Scientist: How does the starting nanobody sit on its target, a DUF35 domain-containing protein from Actinomycetes?

The target is: MTTGVVPVAAYLALGDRPHLSGFRCANCDAVYLLRRSACSRCGGAEFGARVDLGDTGVVTAATVVHRAPPGVHTPFVSGVVALDGGGFVRTNLTGAVDDPVAAVGRRAVMRTRPIATDATGVQAIGYEFEVPEQS

The starting design is: QLQLVESGGGLVQAGGSMRLSCAASGSTFYDLMGWHRQAPGKQRELVAAIDDGETDYDDSVKGRFTISRDNTKNTVYLQMNSLKVEDTAVYYCARISEVGLTAAYWGQGTQVTVSS

Folding the sequences together gives this model.
Amino acid sequence: MTTGVVPVAAYLALGDRPHLSGFRCANCDAVYLLRRSACSRCGGAEFGARVDLGDTGVVTAATVVHRAPPGVHTPFVSGVVALDGGGFVRTNLTGAVDDPVAAVGRRAVMRTRPIATDATGVQAIGYEFEVPEQS
Amino acid sequence: QLQLVESGGGLVQAGGSMRLSCAASGSTFYDLMGWHRQAPGKQRELVAAIDDGETDYDDSVKGRFTISRDNTKNTVYLQMNSLKVEDTAVYYCARISEVGLTAAYWGQGTQVTVSS
């Protein structure tokens, strides 16, 4: 029996070097993790091929989440990372995030992990961003 | 408990159309929703995804498949047009909690068979 993996999102690329990917508007360079029919910034309709947005960035927002659907442990820190390759991603934040306000402006690095397994043994692979400890 | 119920699969002639539905037991407004498929002997692949009005598709289905969401019914749809024999697979609805991406829910799957 072959056990498979699948990314949880179209913009999560798996392989030897996991990373996030997306589309850059050809007219104004706005970046989107999912394809759009038109750019929400400029109205242009031309996007290039999906491009690598990297696996690192800067935390732009962070908050503690106290309530979540069944199966999700609380509390945890949720935030937004501005990716080095462009675009913004909502993500869990781990590591040095005990004070979410202080985490804003810090750099963060993506890591992947299995988050679910279906009845056939296929794993959904998710991502989170870690803020390294200072030292 | 959150539940996902797929419906709409079955047998269809090549060139035909079919719409799959995925009803959720709770609000999907904050969730990344998607459709995956798995043909016999193949790895499961992401077919389409929707997140807050943004959509993306596997290259093999672009222009033929459309994902949509009705938040008043907590239902996600996959409209499949110009079906090919290669689209034959079990189609699974997936719900990923946007908050934390730490929980995923799968439906039981619905078989789509495209005959030549």
């Amino acid at each position: 029996m072959t056990t498979g993996v699948v990314p949880v999102a179209a913009y999560l690329a798996l392989g030897d070097r996991p990373h996030l990917s997306g589309f850059r508007c050809a007219n104004c360079d706005a970046v989107y993790l999912l394809r759009r029919s038109a750019c929400s910034r400029c109205g242009g309709a031309e996007f290039g091929a999906r491009v690598d947005l990297g696996d690192t960035g800067v935390v732009t927002a962070a908050t503690v989440v106290h309530r979540a659907p069944p199966g999700v442990h609380t509390p945890f820190v949720s935030g937004v990372v501005a990716l080095d390759g462009g675009g913004f991603v909502r993500t869990n934040l781990t590591g040095a995030v005990d004070d979410p306000v202080a985490a804003v402006g810090r750099r963060a690095v993506m890591r992947t992990r299995p988050i679910a397994t279906d009845a056939t043994g296929v794993q959904a692979i998710g991502y989170e961003f870690e803020v390294p400890e200072q030292s | 408990q959150l539940q996902l119920v797929e419906s709409g699969g079955g047998l269809v002639q090549a060139g035909g159309s079919m719409r799959l539905s995925c009803a959720a037991s709770g609000s999907t407004f904050y969730d990344l929703m998607g459709w995956h498929r798995q043909a016999p002997g193949k790895q499961r692949e992401l077919v389409a995804a929707i997140d807050d009005g943004e959509t993306d598709y596997d290259d093999s289905v672009k222009g033929r498949f459309t994902i949509s969401r009705d938040n008043t019914k907590n239902t996600v749809y996959l409209q499949m047009n110009s079906l090919k024999v290669e689209d034959t697979a079990v189609y699974y609805c997936a719900r990923i909690s946007e908050v934390g991406l730490t929980a995923a829910y799968w439906g039981q799957g619905t078989q789509v068979t495209v005959s030549s």

Colleague: Every structure and outcome here is a computed prediction, not a measurement. Residues are numbered sequentially along each chain, without an antibody scheme.

In the binder's CDR3, Ile96 rests against target Val8, Ala104 meets target Ile115, and Glu98 forms a salt bridge with target Arg90. In CDR2, Glu54 and Asp56 pair with target Arg36 and Arg50. The framework joins in too: its Arg44 pairs with target Asp118, and its Trp106 lies across target Val6, Asp118 and Ala124. Each step is compared with the parent, the best design so far.

Scientist: Would you expect Thr102→Asn to push the binder's affinity up or down?

Colleague: Neither way, by the prediction, so the parent stays. Thr102 in CDR3 leans on target Arg113, whereas asparagine only grazes that residue and others nearby. Binder Asp56 gains a salt bridge to target Arg35, but binder Gly100 loses its backbone hydrogen bond to target Asn92, so the changes may cancel.

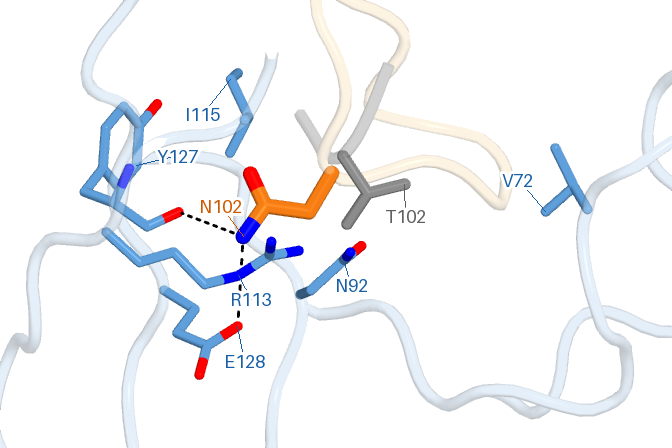
Thr102→Asn, with the old side chain gray, the new one orange, and target residues including Asn92, Arg113 and Ile115 blue. These views use one predicted model apiece and draw its polar contacts as dashes; the description keeps to bonds found in a majority of the models.

Scientist: Suppose I claim that Asp56→Ala with Tyr105→Val makes a better binder. Do you agree?

Colleague: I disagree; it is predicted to bind worse. In the parent, Asp56 pairs with target Arg50, and Tyr105 hydrogen-bonds to the backbone of target Pro70. Neither new side chain can make such polar bonds, but the variant cannot be placed reliably, and either substitution could be responsible.

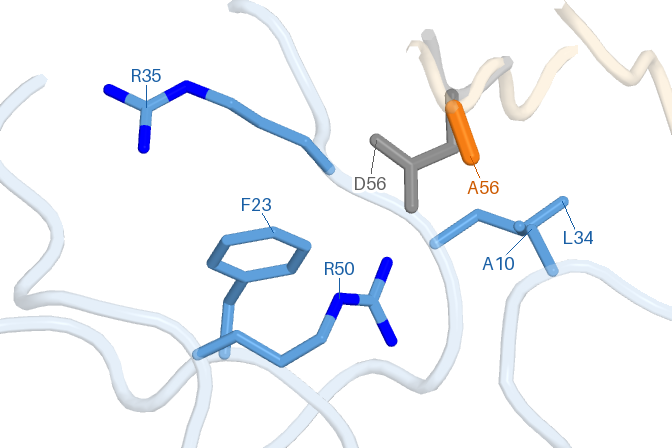
Asp56→Ala beside target Ala10, Phe23, Leu34 and Arg50.

Scientist: How would you categorise Asp56→Glu: enhancing, reducing or neutral for predicted affinity?

Colleague: Neutral in the model, so aspartate stays. Glutamate keeps the salt bridge to target Arg50 and the contacts with target Ala10, Phe23 and Leu34, adding a hydrogen bond to the backbone of target Arg35. The site seems to accept an acid of either length.

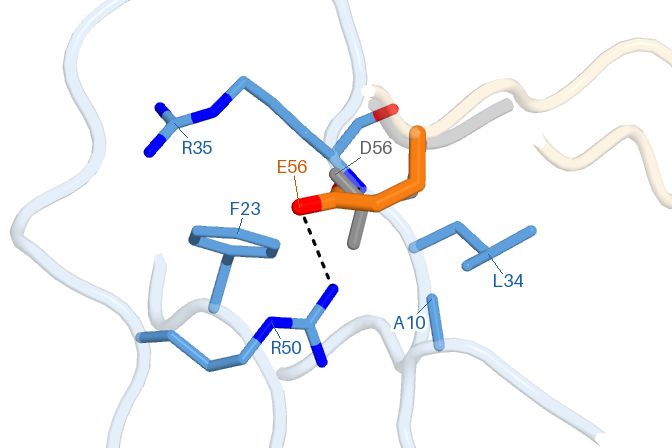
Asp56→Glu with target Phe23, Leu34, Arg35 and Arg50.

Scientist: Does Asp51→Trp hurt the modelled binding?

Colleague: Yes, it is predicted to hurt. Asp51 in CDR2 only brushes target Leu34, and with tryptophan no dependable arrangement emerges. The large ring may not fit, though so faint an original contact explains little.

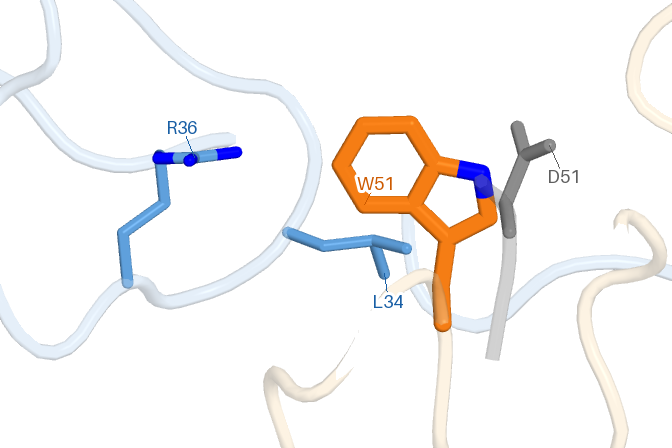
Asp51→Trp near target Leu34 and Arg36.

Scientist: What are Asp56→Leu and Ser97→Phe together likely to do to binding?

Colleague: Likely diminish it, and the model cannot settle on a placement. Leucine lacks the charge that pairs with target Arg50, while phenylalanine adds bulk where serine just skims target Pro69. Both variants that remove the acid at 56 fare worse, which suggests it matters, but each carries a second substitution.

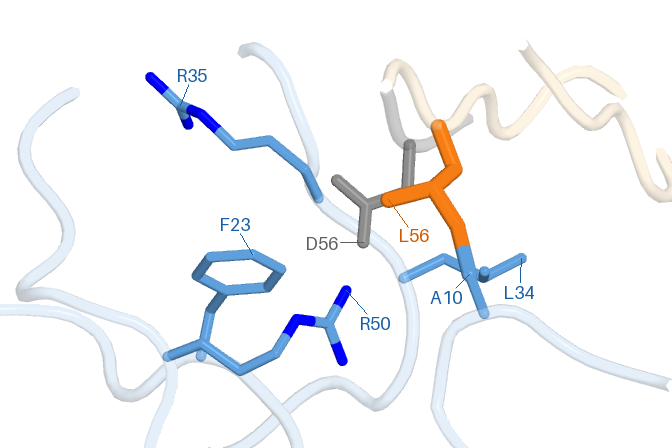
Asp56→Leu among target Ala10, Phe23, Leu34 and Arg50.

Scientist: I'd welcome your view on whether Ala104→Phe moves predicted affinity up or down.

Colleague: Up, in the prediction, and this becomes the parent. Alanine reaches only target Ile115, whereas the ring also meets target Val8, Ala116 and Ala124. It probably covers a hydrophobic patch that a methyl group leaves open to water.

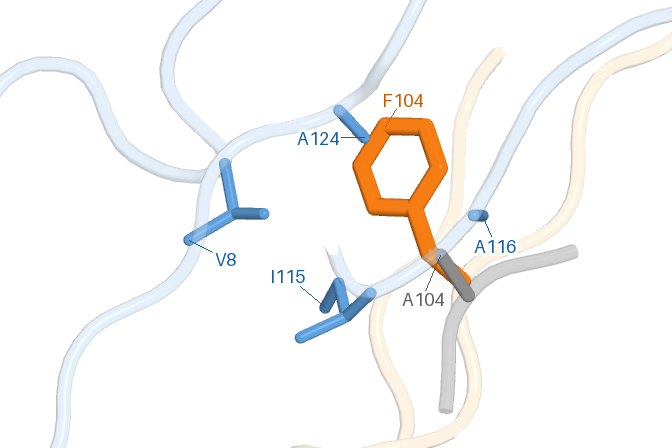
Ala104→Phe with target Val8, Ile115, Ala116 and Ala124.

Scientist: Claim: the Glu98→Leu variant should bind better than this parent. Agree or disagree?

Colleague: Disagree; it is computed to be about equal, and glutamate stays. Leucine still lies against target Arg90 but gives up the salt bridge. Binder Asp51 now pairs with that arginine, which may compensate.

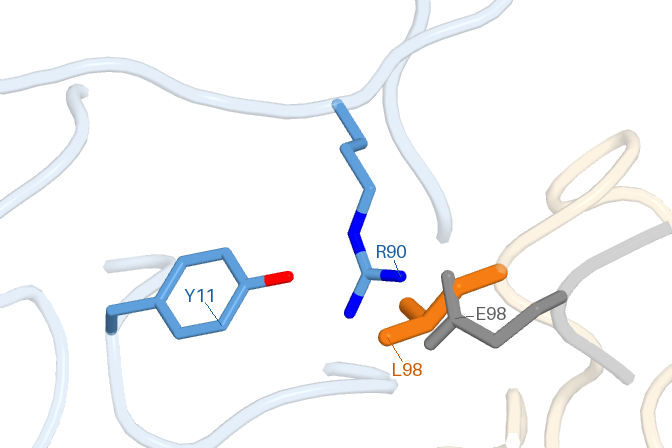
Glu98→Leu beside target Tyr11 and Arg90.

Scientist: Which category is expected for Ile96→Phe: affinity-enhancing, reducing or neutral?

Colleague: Affinity-enhancing, as modelled, so it is carried forward. Isoleucine contacts target Val8; phenylalanine keeps that contact and extends to target Ile115 and Tyr127. Binder Phe104 also meets target Val8 and Ile115, so the rings plausibly form a shared nonpolar cluster.

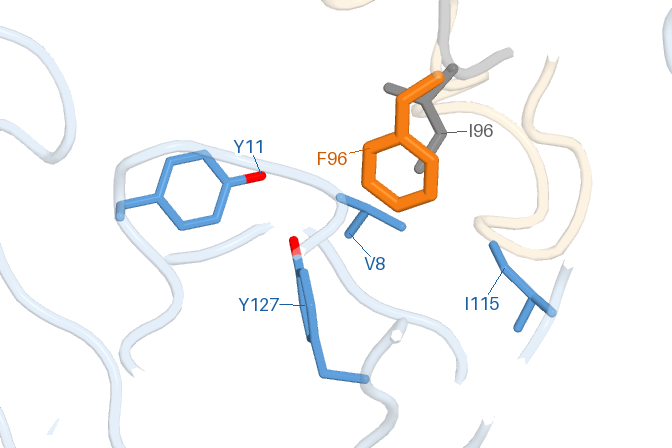
Ile96→Phe with target Val8, Tyr11, Ile115 and Tyr127.

Scientist: Does combining Glu98→Ser, Leu101→Ile and Phe104→Tyr hurt predicted binding?

Colleague: Yes, modelled binding weakens. Serine loses the salt bridge to target Arg90, and binder residue 101 shifts from target Thr91 and Tyr127 to Val72. Tyrosine keeps phenylalanine's partners but brings a hydroxyl into nonpolar surroundings. Any of these could contribute.

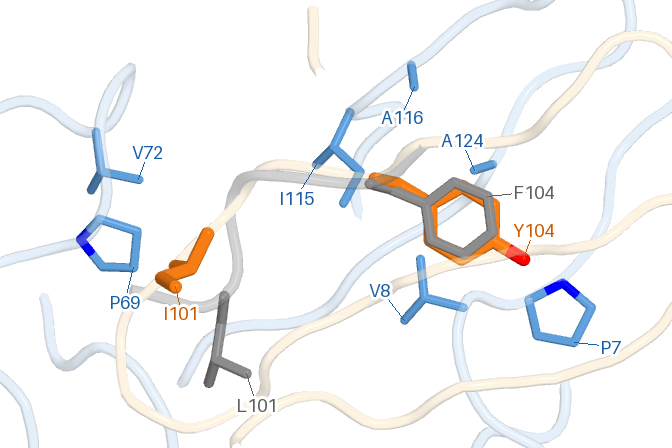
Phe104→Tyr and Leu101→Ile with target Val8, Val72, Ile115 and Ala124.

Scientist: What's Phe104→Ser likely to do to binding?

Colleague: Likely diminish it greatly. Serine retains target Ile115 but loses Val8, Ala116 and Ala124, and binder Phe96 loses target Tyr127. As a lone substitution, this shows how much the modelled interface depends on residue 104, probably because a small polar group cannot bury the patch.

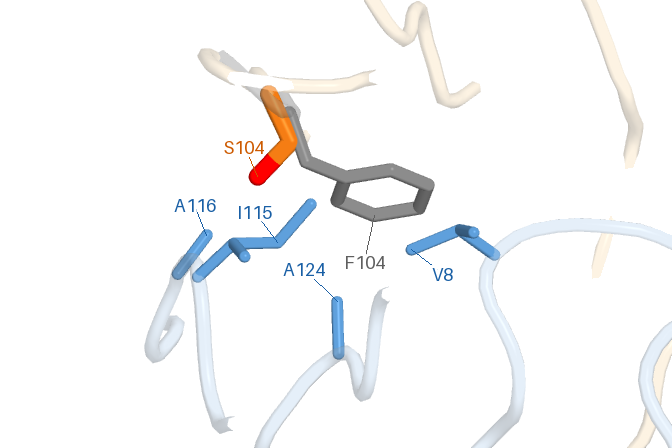
Phe104→Ser facing target Val8, Ile115, Ala116 and Ala124.

Scientist: And in your opinion, does Phe104→Gln send expected affinity up or down?

Colleague: Far down, according to the model. No trustworthy complex emerges, so glutamine's contacts are unknown. It is longer than serine yet still polar, which suggests that reach alone cannot replace a hydrophobic ring against target Val8 and Ile115.

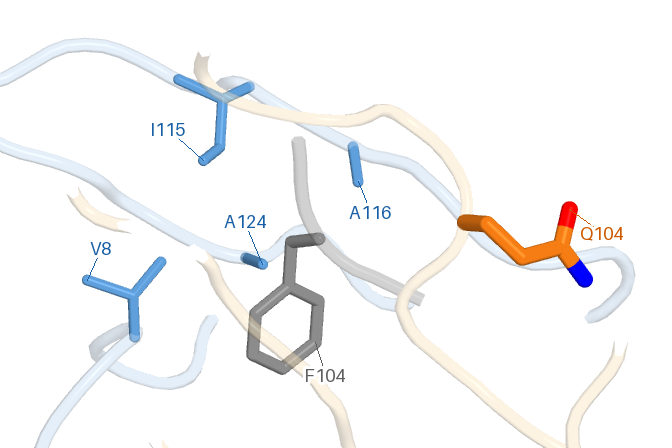
Phe104→Gln, laid onto the parent's pose, with target Val8, Ile115, Ala116 and Ala124.

Scientist: Say I predict that Gly100→Leu binds better than the parent. Would you agree?

Colleague: No, it is predicted to be about equal and is not kept. Leucine preserves glycine's backbone hydrogen bond to target Asn92 and adds contacts with target Pro69, Val72 and Phe76. Binder Val99 meanwhile loses target Pro69, so some of the gain may be only an exchange.

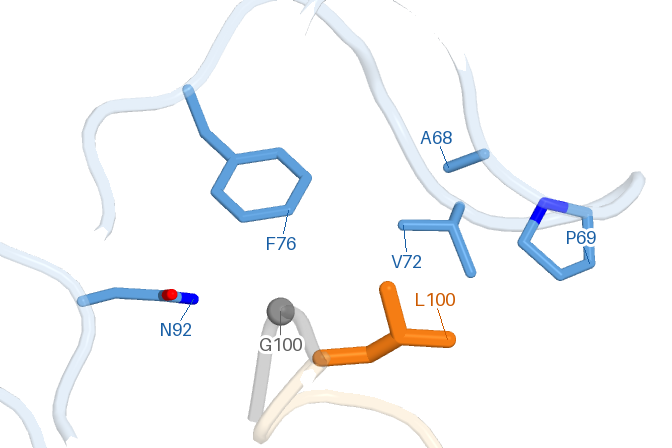
Gly100→Leu with target Pro69, Val72, Phe76 and Asn92.

Scientist: Categorise Leu32→Trp, Phe96→Leu and Phe104→Arg together: enhancing, reducing or neutral?

Colleague: Strongly affinity-reducing in the prediction, with no reliable placement. In the parent, Leu32 touches target Ala9, and both phenylalanines cover target Val8 and Ile115. A charge at 104 probably suits that patch poorly, in line with serine and glutamine, but the added bulk at 32 and the lost ring at 96 may share the blame.

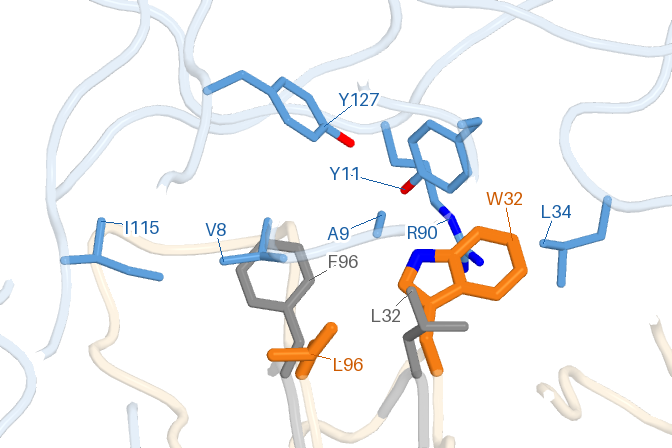
Leu32→Trp and Phe96→Leu with target Val8, Ala9, Ile115 and Tyr127.

Scientist: Is Ile50→Met with Gly100→Tyr expected to hurt binding?

Colleague: No, it is predicted to help, and both enter the parent. Tyrosine keeps the backbone bond to target Asn92 and spreads over target Ala68, Pro69, Val72 and Phe76. Binder residue 50 has no lasting target contact before or after. Leucine at 100 reaches much the same surface without benefit, so the flat ring may fit better, or methionine may help indirectly; this step cannot separate them.

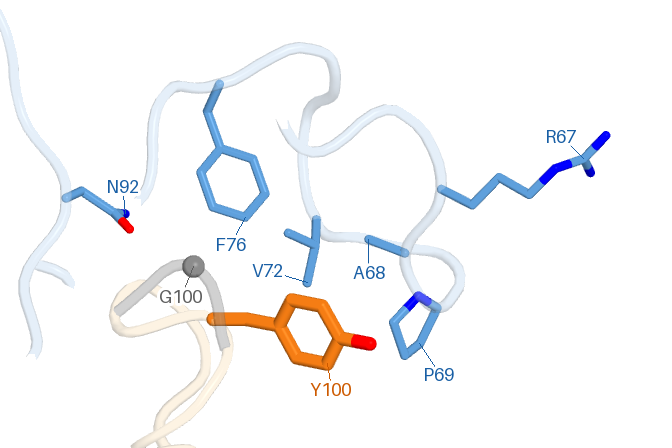
Gly100→Tyr with target Ala68, Pro69, Val72, Phe76 and Asn92.

Scientist: What is the likely effect on binding of Phe96→Met, Val99→Phe and Tyr100→Arg?

Colleague: Likely a large loss. Methionine keeps target Val8 but loses Ile115 and Tyr127, and binder residue 99 makes only glancing contact either way. Arginine gives up target Ala68 and Pro69 and, despite a hydrogen bond to the backbone of target His73, sits near the positive target Arg113. Lost packing and repulsion are both plausible causes.

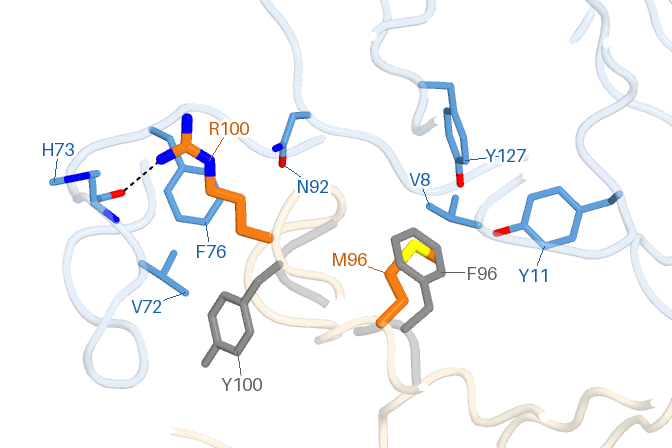
Tyr100→Arg and Phe96→Met with target Val8, Val72, His73, Phe76 and Tyr127.

Scientist: Which way do you think Thr28→Glu, Ser97→Leu and Thr102→Asn push computed affinity?

Colleague: Up, as predicted, and all three are carried forward. Binder residues 28 and 97 previously have no consistent partner; now Glu28 pairs with target Arg67 and Leu97 rests on target Pro69. Where threonine only grazes the surface, Asn102 fits against target Ile115, Gly126 and Tyr127, hydrogen-bonding to that tyrosine's backbone.

Binder Phe29 also gains target Ala68 and Pro69, while binder Phe96 trades target Ile115 and Tyr127 for Ala9. Asn102 alone is neutral in the starting design, so the benefit may come from its companions or its new surroundings.

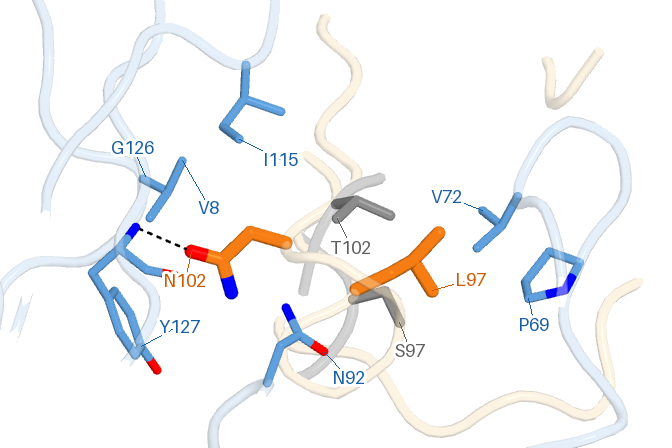
Thr102→Asn and Ser97→Leu with target Pro69, Ile115, Gly126 and Tyr127.

Scientist: Claim: Glu28→Ile, Glu54→Asp and Ala103→Leu should give a better binder than the parent. Agree or disagree?

Colleague: Disagree; predicted binding is worse. Isoleucine loses the salt bridge to target Arg67, and neighbouring binder Phe29 leaves target Ala68 and Pro69. Aspartate keeps glutamate's contacts with target Leu34 and Arg36, and leucine sits more fully on target Val72 than alanine does. The CDR1 losses are the likeliest cause, though they are not isolated.

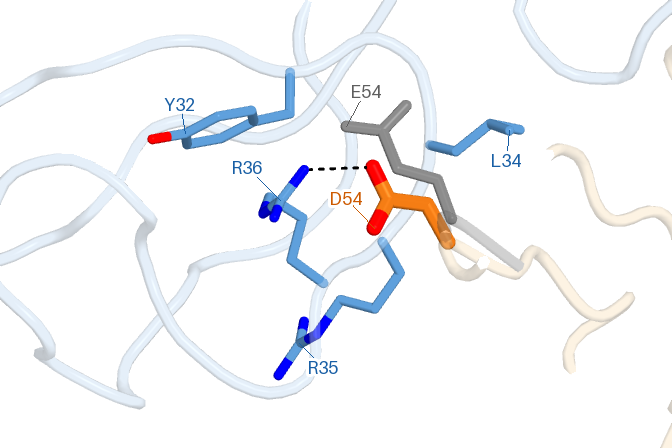
Glu54→Asp beside target Tyr32, Leu34, Arg35 and Arg36.

Scientist: Which design comes out best overall?

Colleague: The one carrying Thr28→Glu, Ile50→Met, Ile96→Phe, Ser97→Leu, Gly100→Tyr, Thr102→Asn and Ala104→Phe. It is predicted to bind far better than the start, with a confidently modelled interface.

Its sequence is: QLQLVESGGGLVQAGGSMRLSCAASGSEFYDLMGWHRQAPGKQRELVAAMDDGETDYDDSVKGRFTISRDNTKNTVYLQMNSLKVEDTAVYYCARFLEVYLNAFYWGQGTQVTVSS

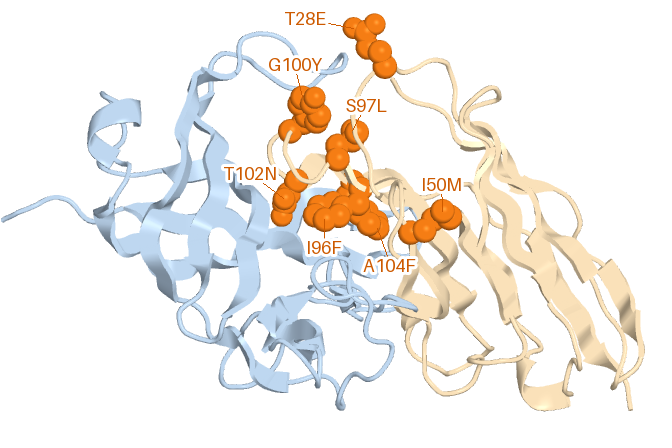
The whole final complex, with the target pale blue, the binder pale orange, and side chains that differ from the start as orange spheres.

Scientist: So what does this target want from a binder?

Colleague: The predictions most clearly favor hydrophobic rings at binder positions 104 and 96, around target Val8, since each phenylalanine helps as a single substitution. They also favor designs with Tyr100 and Leu97 against the target's Pro69 loop, Glu28 opposite target Arg67, and Asn102 at the backbone of target Tyr127, although those gains come only in combinations.

Acids at binder positions 54, 56 and 98 complement target Arg36, Arg50 and Arg90. Either acid serves at 56, and leucine is tolerated at 98, perhaps because another acid steps in. The framework's Arg44 and Trp106 remain against the target around Asp118, though neither is varied.

Above all, the predictions argue against replacing the ring at 104 with a polar side chain such as serine or glutamine. They also disfavor tryptophan at 51 and, less certainly, removing the acid at 28 or 56 or putting a positive charge at 100, near target Arg113.